A tryptophan on one of the target's helices, with a glutamate in the loop just beyond it, is the landmark of this site on a viral DNA (cytosine-5-)-methyltransferase. The binder is an 85-residue helical miniprotein. All structures here are models, and every effect on binding is an estimate untested by experiment.

Target sequence: MKILDLYSGLGGASEAFVEAGHDVVRIDNNPALCDVPHTRIADSSFAYNFIAHEKFDLIWASPPCLEFSNGFHAPKPTAVREGRDFTPDINDLTKAMNIIAWLEPKYWIIENVVGAIKDFEPYLGEPNQIIGSFVLWGKFPQLIVPRDWVHTKTSQDPGSNDPLRSNKRAKIPIEISTATMKAISTPTLGDYL

Starting binder: MKYKELFKEIGEKLPSKNPMEFLKLLEKALEEENPDNEEAQEDVGEAIYDRFKKEKVDPEEMEEIFKDKPLLQMLYFKAMRKRNK

The predicted pose of the binder on its target:
């Protein structure tokens, strides 16, 4: 299969596909991710120039969640405490959706935090599935994770100087990547027509 | 569908590849029908989707075209999601 992972971070969403030997393209604009395998450092708008003629079985996009987060130090709660209006920037979502609309993948998934549900609703409608703290919209078969699976969240450390801190905290668990791979690898009637 | 025929006629009267002018005319037509009319909104979104496919409007062009038109962008994405279900 061919997989596009937009806003890929540490590659959690596509890791099961890499481990299985599938063709994975990871796109992120953070230069500190340059050593993550299969990663191209680019803005999503410019990423189109690399992929314009490729057919993908799956496009996964995890737009940055910071402006949608309900975390105490995040911009939205901070603006409320300071008596300021705050409107989250939706452009990272709409850039991913423009790529999905152009490439027409068989499957696509937009992932974000619970705090993004209201902001994304005008563009994506209601979530298709919620797994722990991971909210999923798109065109995909229901993901099945192990019944007793629990994701351990990384506690916030606002004093950390790790340039990958937010990427580590936002990394998609391997169980979700594996469930995605299993779900889209099952043949459908349309696969034989 | 009544609005689909209207929007097709609008597209046929435009010169080659003018997606910005097409959106302006659709926006005006939607205002005349009442912006809250769900049938007209759905037909606008589908007309935009069909035009962008025919004209091969790429993601960079889409970003510029929708820059100040969030309602039309939302209707476009609704049509895209409906076609991809």
């Amino acid at each position: 299969m061919k997989i596009l992972d937009l806003y890929s971070g540490l590659g959690g969403a596509s890791e099961a596909f890499v481990e299985a030997g599938h063709d994975v393209v990871r796109i992120d604009n953070n230069p500190a991710l340059c050593d993550v395998p299969h990663t191209r450092i680019a803005d999503s708008s410019f990423a189109y120039n690399f992929i314009a003629h490729e057919k993908f079985d799956l496009i996964w996009a995890s737009p940055p969640c910071l402006e949608f987060s309900n975390g105490f130090h995040a911009p939205k709660p901070t603006a409320v405490r300071e008596g300021r209006d705050f409107t989250p920037d939706i452009n990272d979502l709409t850039k991913a959706m423009n790529i999905i609309a152009w490439l027409e993948p068989k499957y696509w998934i937009i992932e974000n935090v619970v705090g993004a549900i209201k902001d994304f609703e005008p563009y994506l409608g209601e979530p298709n599935q919620i797994i722990g703290s991971f909210v999923l919209w798109g065109k995909f078969p229901q993901l099945i994770v192990p019944r007793d699976w629990v994701h351990t969240k990384t506690s916030q450390d606002p004093g950390s100087n790790d340039p990958l801190r937010s990427n580590k905290r936002a990394k998609i668990p391997i169980e979700i990547s594996t469930a995605t791979m299993k779900a889209i690898s099952t043949p459908t009637l349309g696969d034989y027509l | 569908m009544k609005y689909k025929e209207l929007f097709k006629e609008i597209g046929e009267k435009l010169p080659s590849k003018n997606p910005m002018e097409f959106l302006k005319l659709l926006e005006k037509a939607l205002e005349e029908e009442n912006p809250d009319n769900e049938e007209a909104q759905e037909d606008v979104g589908e007309a935009i989707y069909d035009r962008f496919k025919k004209e091969k409007v790429d993601p960079e062009e889409m970003e510029e075209i929708f820059k100040d038109k969030p309602l039309l962008q939302m209707l476009y994405f609704k049509a895209m999601r409906k076609r991809n279900k």

At the start, binder helix 3 supplies K53, which forms a salt bridge with target E104. On helix 4, P59 rests against target Y48, N98, I99 and the tryptophan, W102. Helix 5 lays F77 and M80 across a largely nonpolar target patch that includes M97, A101, W108 and Y123. Every mutation is in the binder, and each variant is compared with the working design, the best so far.

Q: What happens with P59N and F77L?

A: The pair is computed to be unfavorable. L77 keeps the phenylalanine's partners, but N59 retains only target W102, giving up Y48, N98 and I99. A polar amide may fit this spot less well than proline's compact ring, and new hydrogen bonds from binder R81 evidently do not compensate.

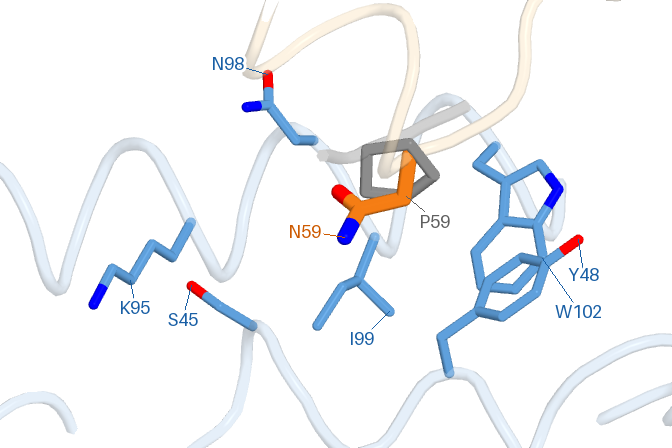
P59N near target Y48, N98, I99 and W102, with the old side chain gray, the new one orange and target residues blue. Only one of the repeated predictions is pictured each time, with dashes for its possible hydrogen bonds; the text counts only contacts that most of the models share.

Q: What about K53F, P59V and R81E?

A: This variant comes out far behind in the prediction, with no reliable placement on the target. It removes the charge that paired with target E104, replaces the proline, and reverses the charge of a residue that lay against target W108 and L124. Any of these could contribute.

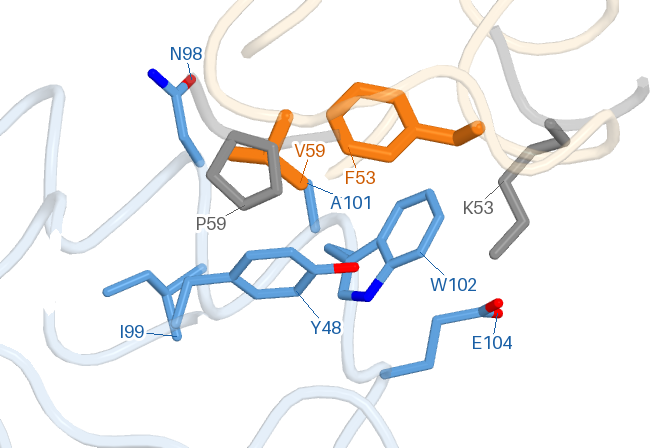
P59V and K53F, laid onto the earlier pose, with target Y48, W102 and E104.

Q: How do Y49R and F77M fare?

A: They are predicted to be strongly deleterious, and the binding mode becomes uncertain. Binder Y49, on helix 3, only grazed target E104, while F77 covered target T94, M97 and Y123. Flexible methionine may be a poor substitute for a flat ring, though its effect is not isolated.

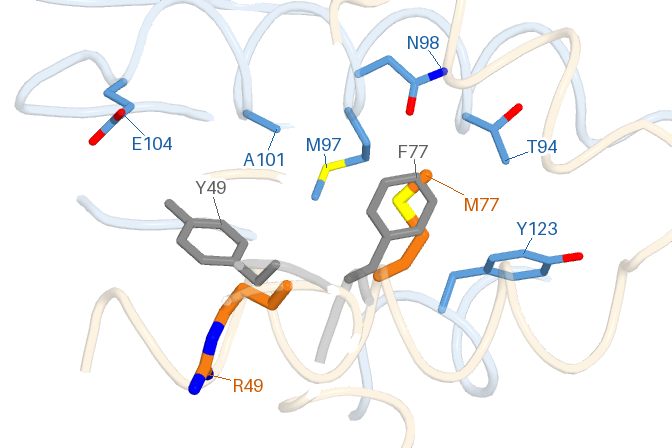
F77M and Y49R with target T94, M97, E104 and Y123.

Q: Suppose helix 5 takes Y76F and M80Y?

A: The result is a better predicted binder and becomes the working design. F76 stays on target A101. Y80 keeps the methionine's partners, target A101 and W108, and adds I100 and E104, so a broad ring plausibly fills this surface better. Binder F77 trades target T94 and Y123 for the I100 and W108 side of the patch, and binder Y49 and D58 gain hydrogen bonds to target E104 and Y48, respectively.

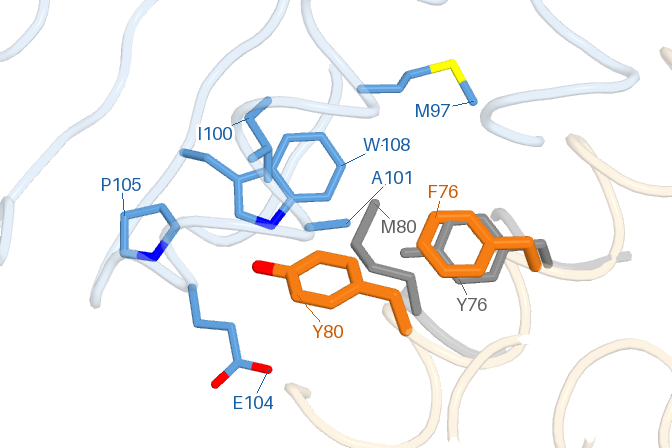
M80Y and Y76F with target I100, A101, E104 and W108.

Q: What do K53E and K85S do?

A: Together they are computed to be highly unfavorable, leaving no dependable model of the complex. The terminal K85 hardly reached target K139. The likelier cause is E53, which would put a negative charge opposite target E104 where a salt bridge stood.

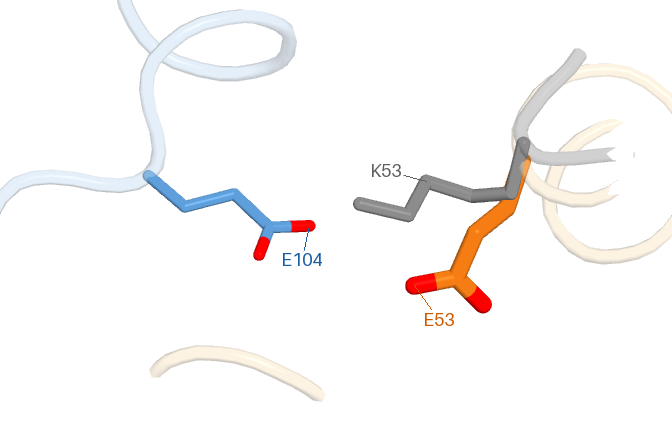
K53E, overlaid on the earlier pose, with target E104.

Q: And K56A, E60D and F66P?

A: The variant is a much poorer predicted binder and finds no convincing position. Loop residue K56 had leaned on target W102, and E60 on target F46 and Y48; both become shorter. F66 only brushed target N98, but a proline there could disrupt binder helix 4.

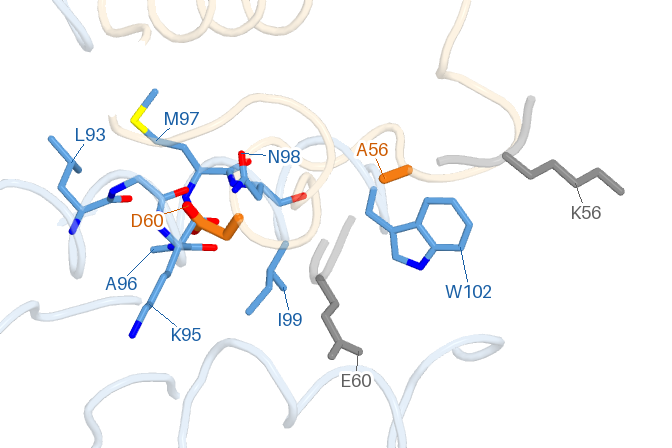
E60D and K56A, laid onto the earlier pose, with target K95, N98, I99 and W102.

Q: What follows from M74V, F77Y and Y80F?

A: The set is predicted to be neutral and is not kept. V74 still meets target P122 and Y123. Y77 shifts back toward target T94 and Y123, hydrogen bonding to N98 and the T94 backbone, while F80 lets go of target E104. Gains and losses may cancel, and the hydroxyl at 80 appears dispensable in this combination.

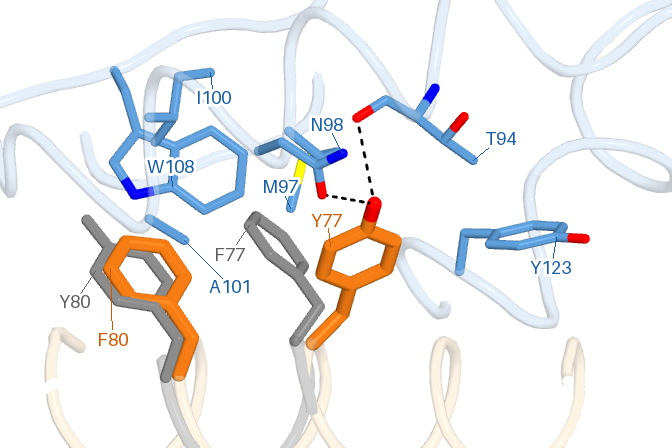
F77Y and Y80F with target T94, M97, N98, W108 and Y123.

Q: How does F77Y fare alongside P70F and F76D?

A: This combination falls far behind in the prediction, and its placement is unresolved. Y77 was just tolerated, so suspicion falls on its companions. D76 would bring a charge against the methyl group of target A101, and F70 adds bulk at the start of helix 5, where proline skimmed target Y123.

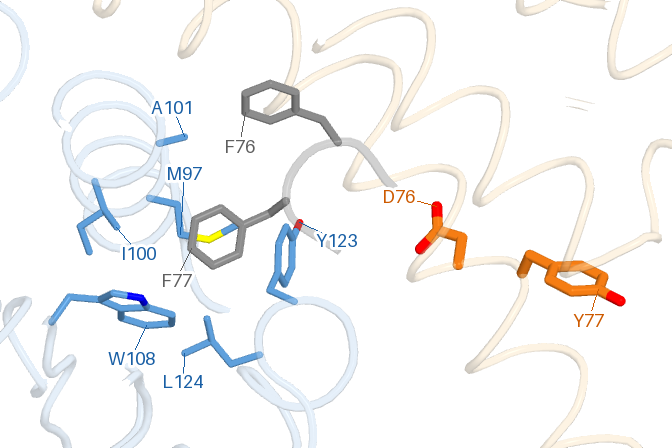
F77Y and F76D, overlaid on the earlier pose, with target M97, A101 and W108.

Q: What about D58T and E60K?

A: The prediction is essentially unchanged, and the working design stays. T58, in the loop before helix 4, loses its contact with target Y48 and scarcely reaches W102. K60 still lies on target F46 and Y48 but drops the hydrogen bond to Y48. These polar links seem to matter little here.

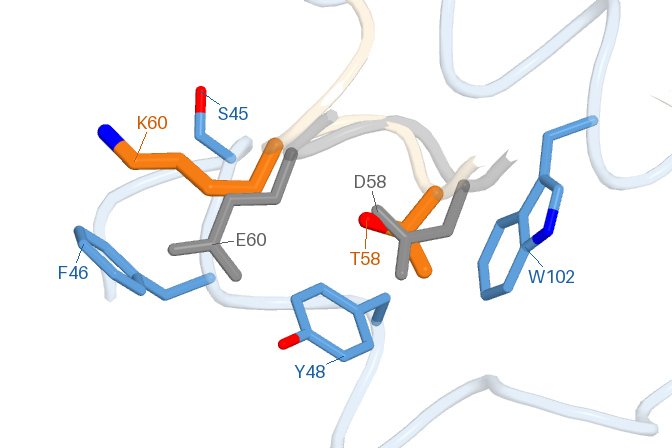
E60K and D58T with target F46, Y48 and W102.

Q: What comes of K53N, D58M and N84Y?

A: They are predicted to be markedly deleterious. M58 keeps the packing on target Y48 and W102 without the hydrogen bond. Y84, in the tail, gains a hydrogen bond to target E104, but the short, neutral N53 loses the salt bridge to it. That loss may contribute, although the three effects cannot be separated.

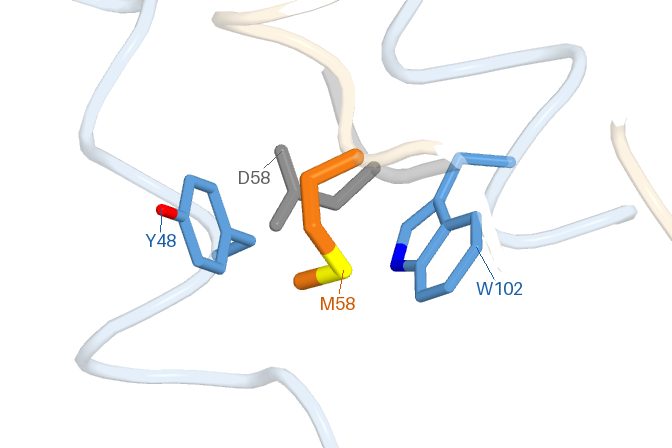
D58M with target Y48 and W102.

Q: What if E60K is paired with A47V?

A: The pair is computed to be neutral and is set aside. Position 47, on helix 3, has no lasting target contact either way. K60 again rests on target F46 and Y48 without a hydrogen bond, suggesting that either long side chain can supply this packing.

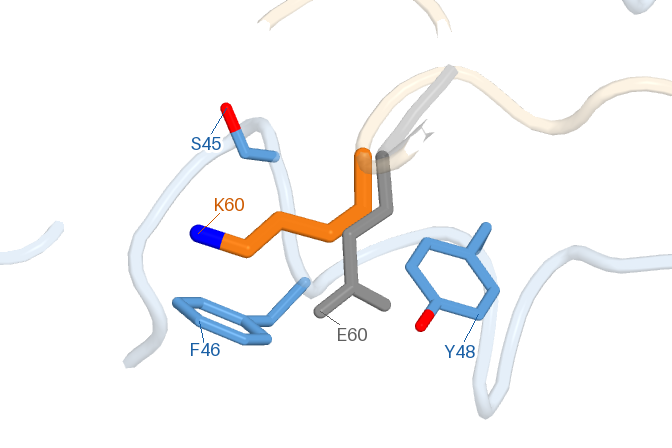
E60K with target S45, F46 and Y48.

Q: How do L26M, K53R and M74I compare?

A: They come out ahead in the prediction, and all three enter the working design. M26, on helix 2, stays off the interface. R53 keeps the salt bridge to target E104 and also packs against it, as arginine's broad charged group can. I74 takes over the methionine's contacts with target P122 and Y123. Arginine is a plausible but unproven source of the gain.

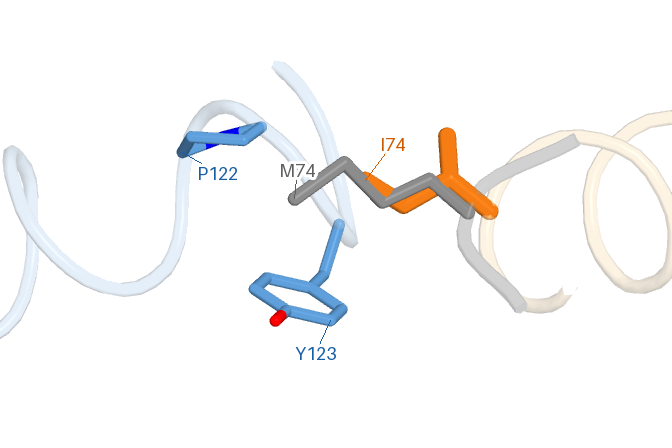
M74I with target P122 and Y123.

Q: What happens with R53L, D58E and P59A?

A: The variant is predicted to be neutral and is not adopted. L53 gives up the salt bridge to target E104, so that bridge is not indispensable, at least in this company. E58 moves from target Y48 to W102. A59 keeps all of proline's partners, suggesting that a small nonpolar residue suffices.

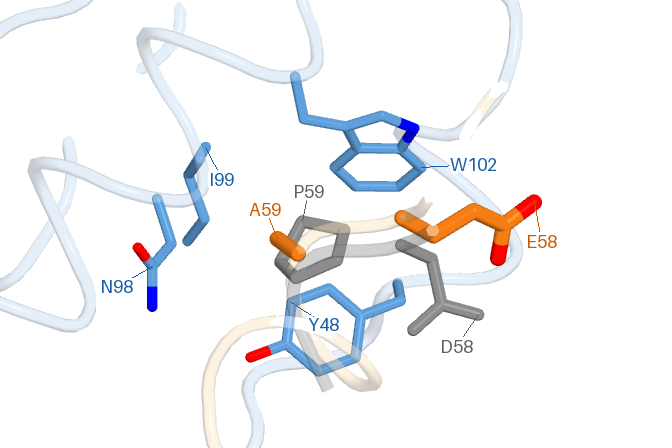
P59A and D58E with target Y48, N98, I99 and W102.

Q: And E12D, E31I and E63D?

A: These are computed to be favorable and join the working design. Positions 12 and 31, on helices 1 and 2, make no sustained target contact. On helix 4, the shorter D63 exchanges a salt bridge with target K95 for hydrogen bonds to target S45 and N98, while still packing on K95. This may anchor the helix better, though the distant mutations could also help.

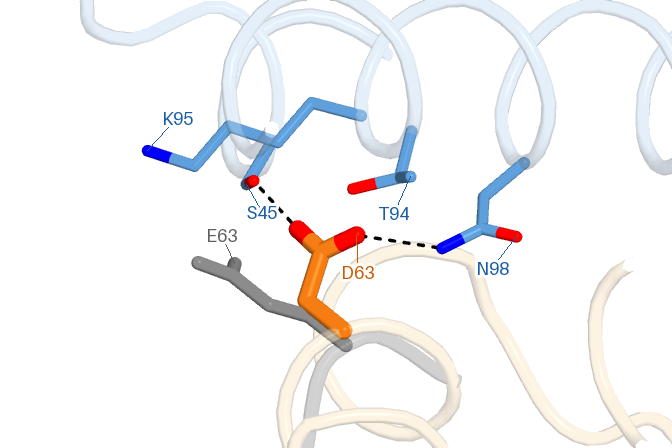
E63D with target S45, K95 and N98.

Q: What do R53M and P59F bring?

A: They make a far poorer predicted binder. M53 touches target W102 and E104 but loses arginine's salt bridge and its hydrogen bond to the W102 backbone. F59 keeps proline's partners, yet neighboring binder D58 and D63 lose packing on target Y48 and K95, respectively. Since leucine at 53 and alanine at 59 were tolerated, crowding by the large ring is a reasonable inference.

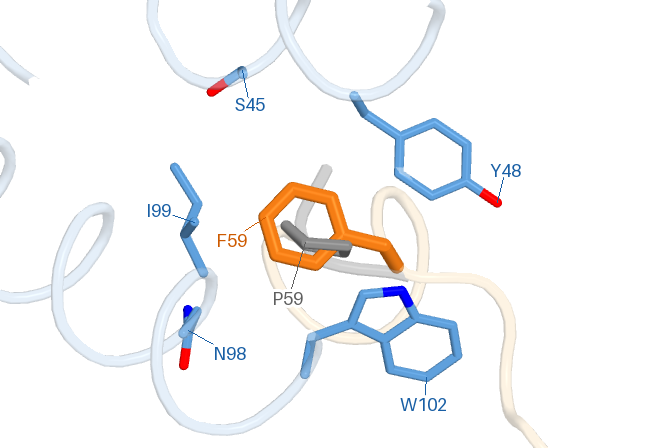
P59F with target Y48, N98, I99 and W102.

Q: How does E60K behave with D36E?

A: The pair is computed to be strongly unfavorable. Loop position 36 stays clear of the target, K60 meets target S45 where glutamate met F46, and binder D58 leaves target Y48. E60K appeared in neutral variants earlier, and these modest shifts do not explain so large a drop.

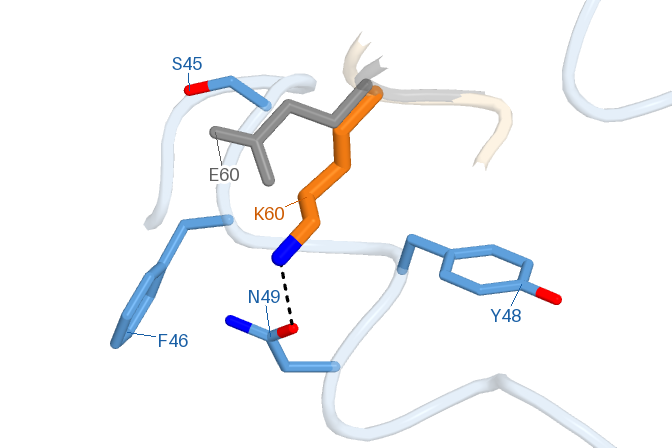
E60K with target S45, F46 and Y48.

Q: What about I10V, D58T and F77V?

A: This variant comes out behind in the prediction. V10, on helix 1, is away from the interface, and T58 keeps the contact with target Y48. V77 holds target M97 and picks up Y123 but abandons I100, A101 and W108. Valine is probably too small to cover this patch.

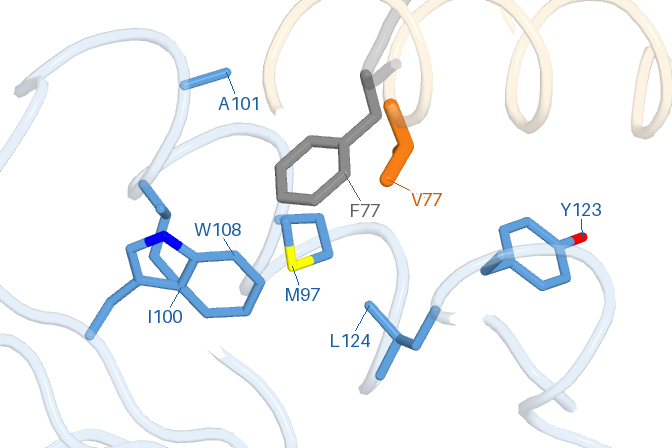
F77V with target M97, I100, A101, W108 and Y123.

The best design overall carries E12D, L26M, E31I, K53R, E63D, M74I, Y76F and M80Y. It is a far better predicted binder than the start, with a confidently modeled interface.

Final binder: MKYKELFKEIGDKLPSKNPMEFLKLMEKALIEENPDNEEAQEDVGEAIYDRFRKEKVDPEEMDEIFKDKPLLQILFFKAYRKRNK

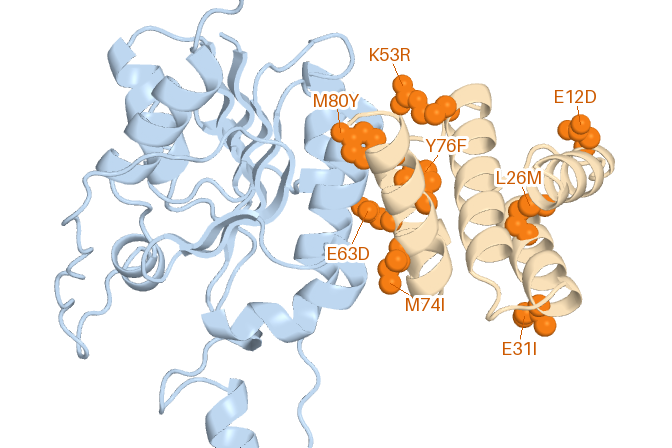
The final complex, with the target pale blue, the binder pale orange and side chains that differ from the start as orange spheres.

The predictions favor aromatic rings at binder positions 76, 77 and 80, covering target M97, I100, A101 and W108, and a nonpolar residue at 74 against target P122 and Y123. They favor proline or alanine at binder 59, beside target Y48 and W102. Around this core, they favor binder D63 hydrogen bonding to target S45 and N98, and binder Y49 and R53 facing target E104, although leucine at 53 was tolerated once. They disfavor negative charge at 53 or 76, polarity or bulk at 59, a nonaromatic residue at 77, and proline within helix 4 at 66. Because the mutations always came in groups, each preference remains an inference.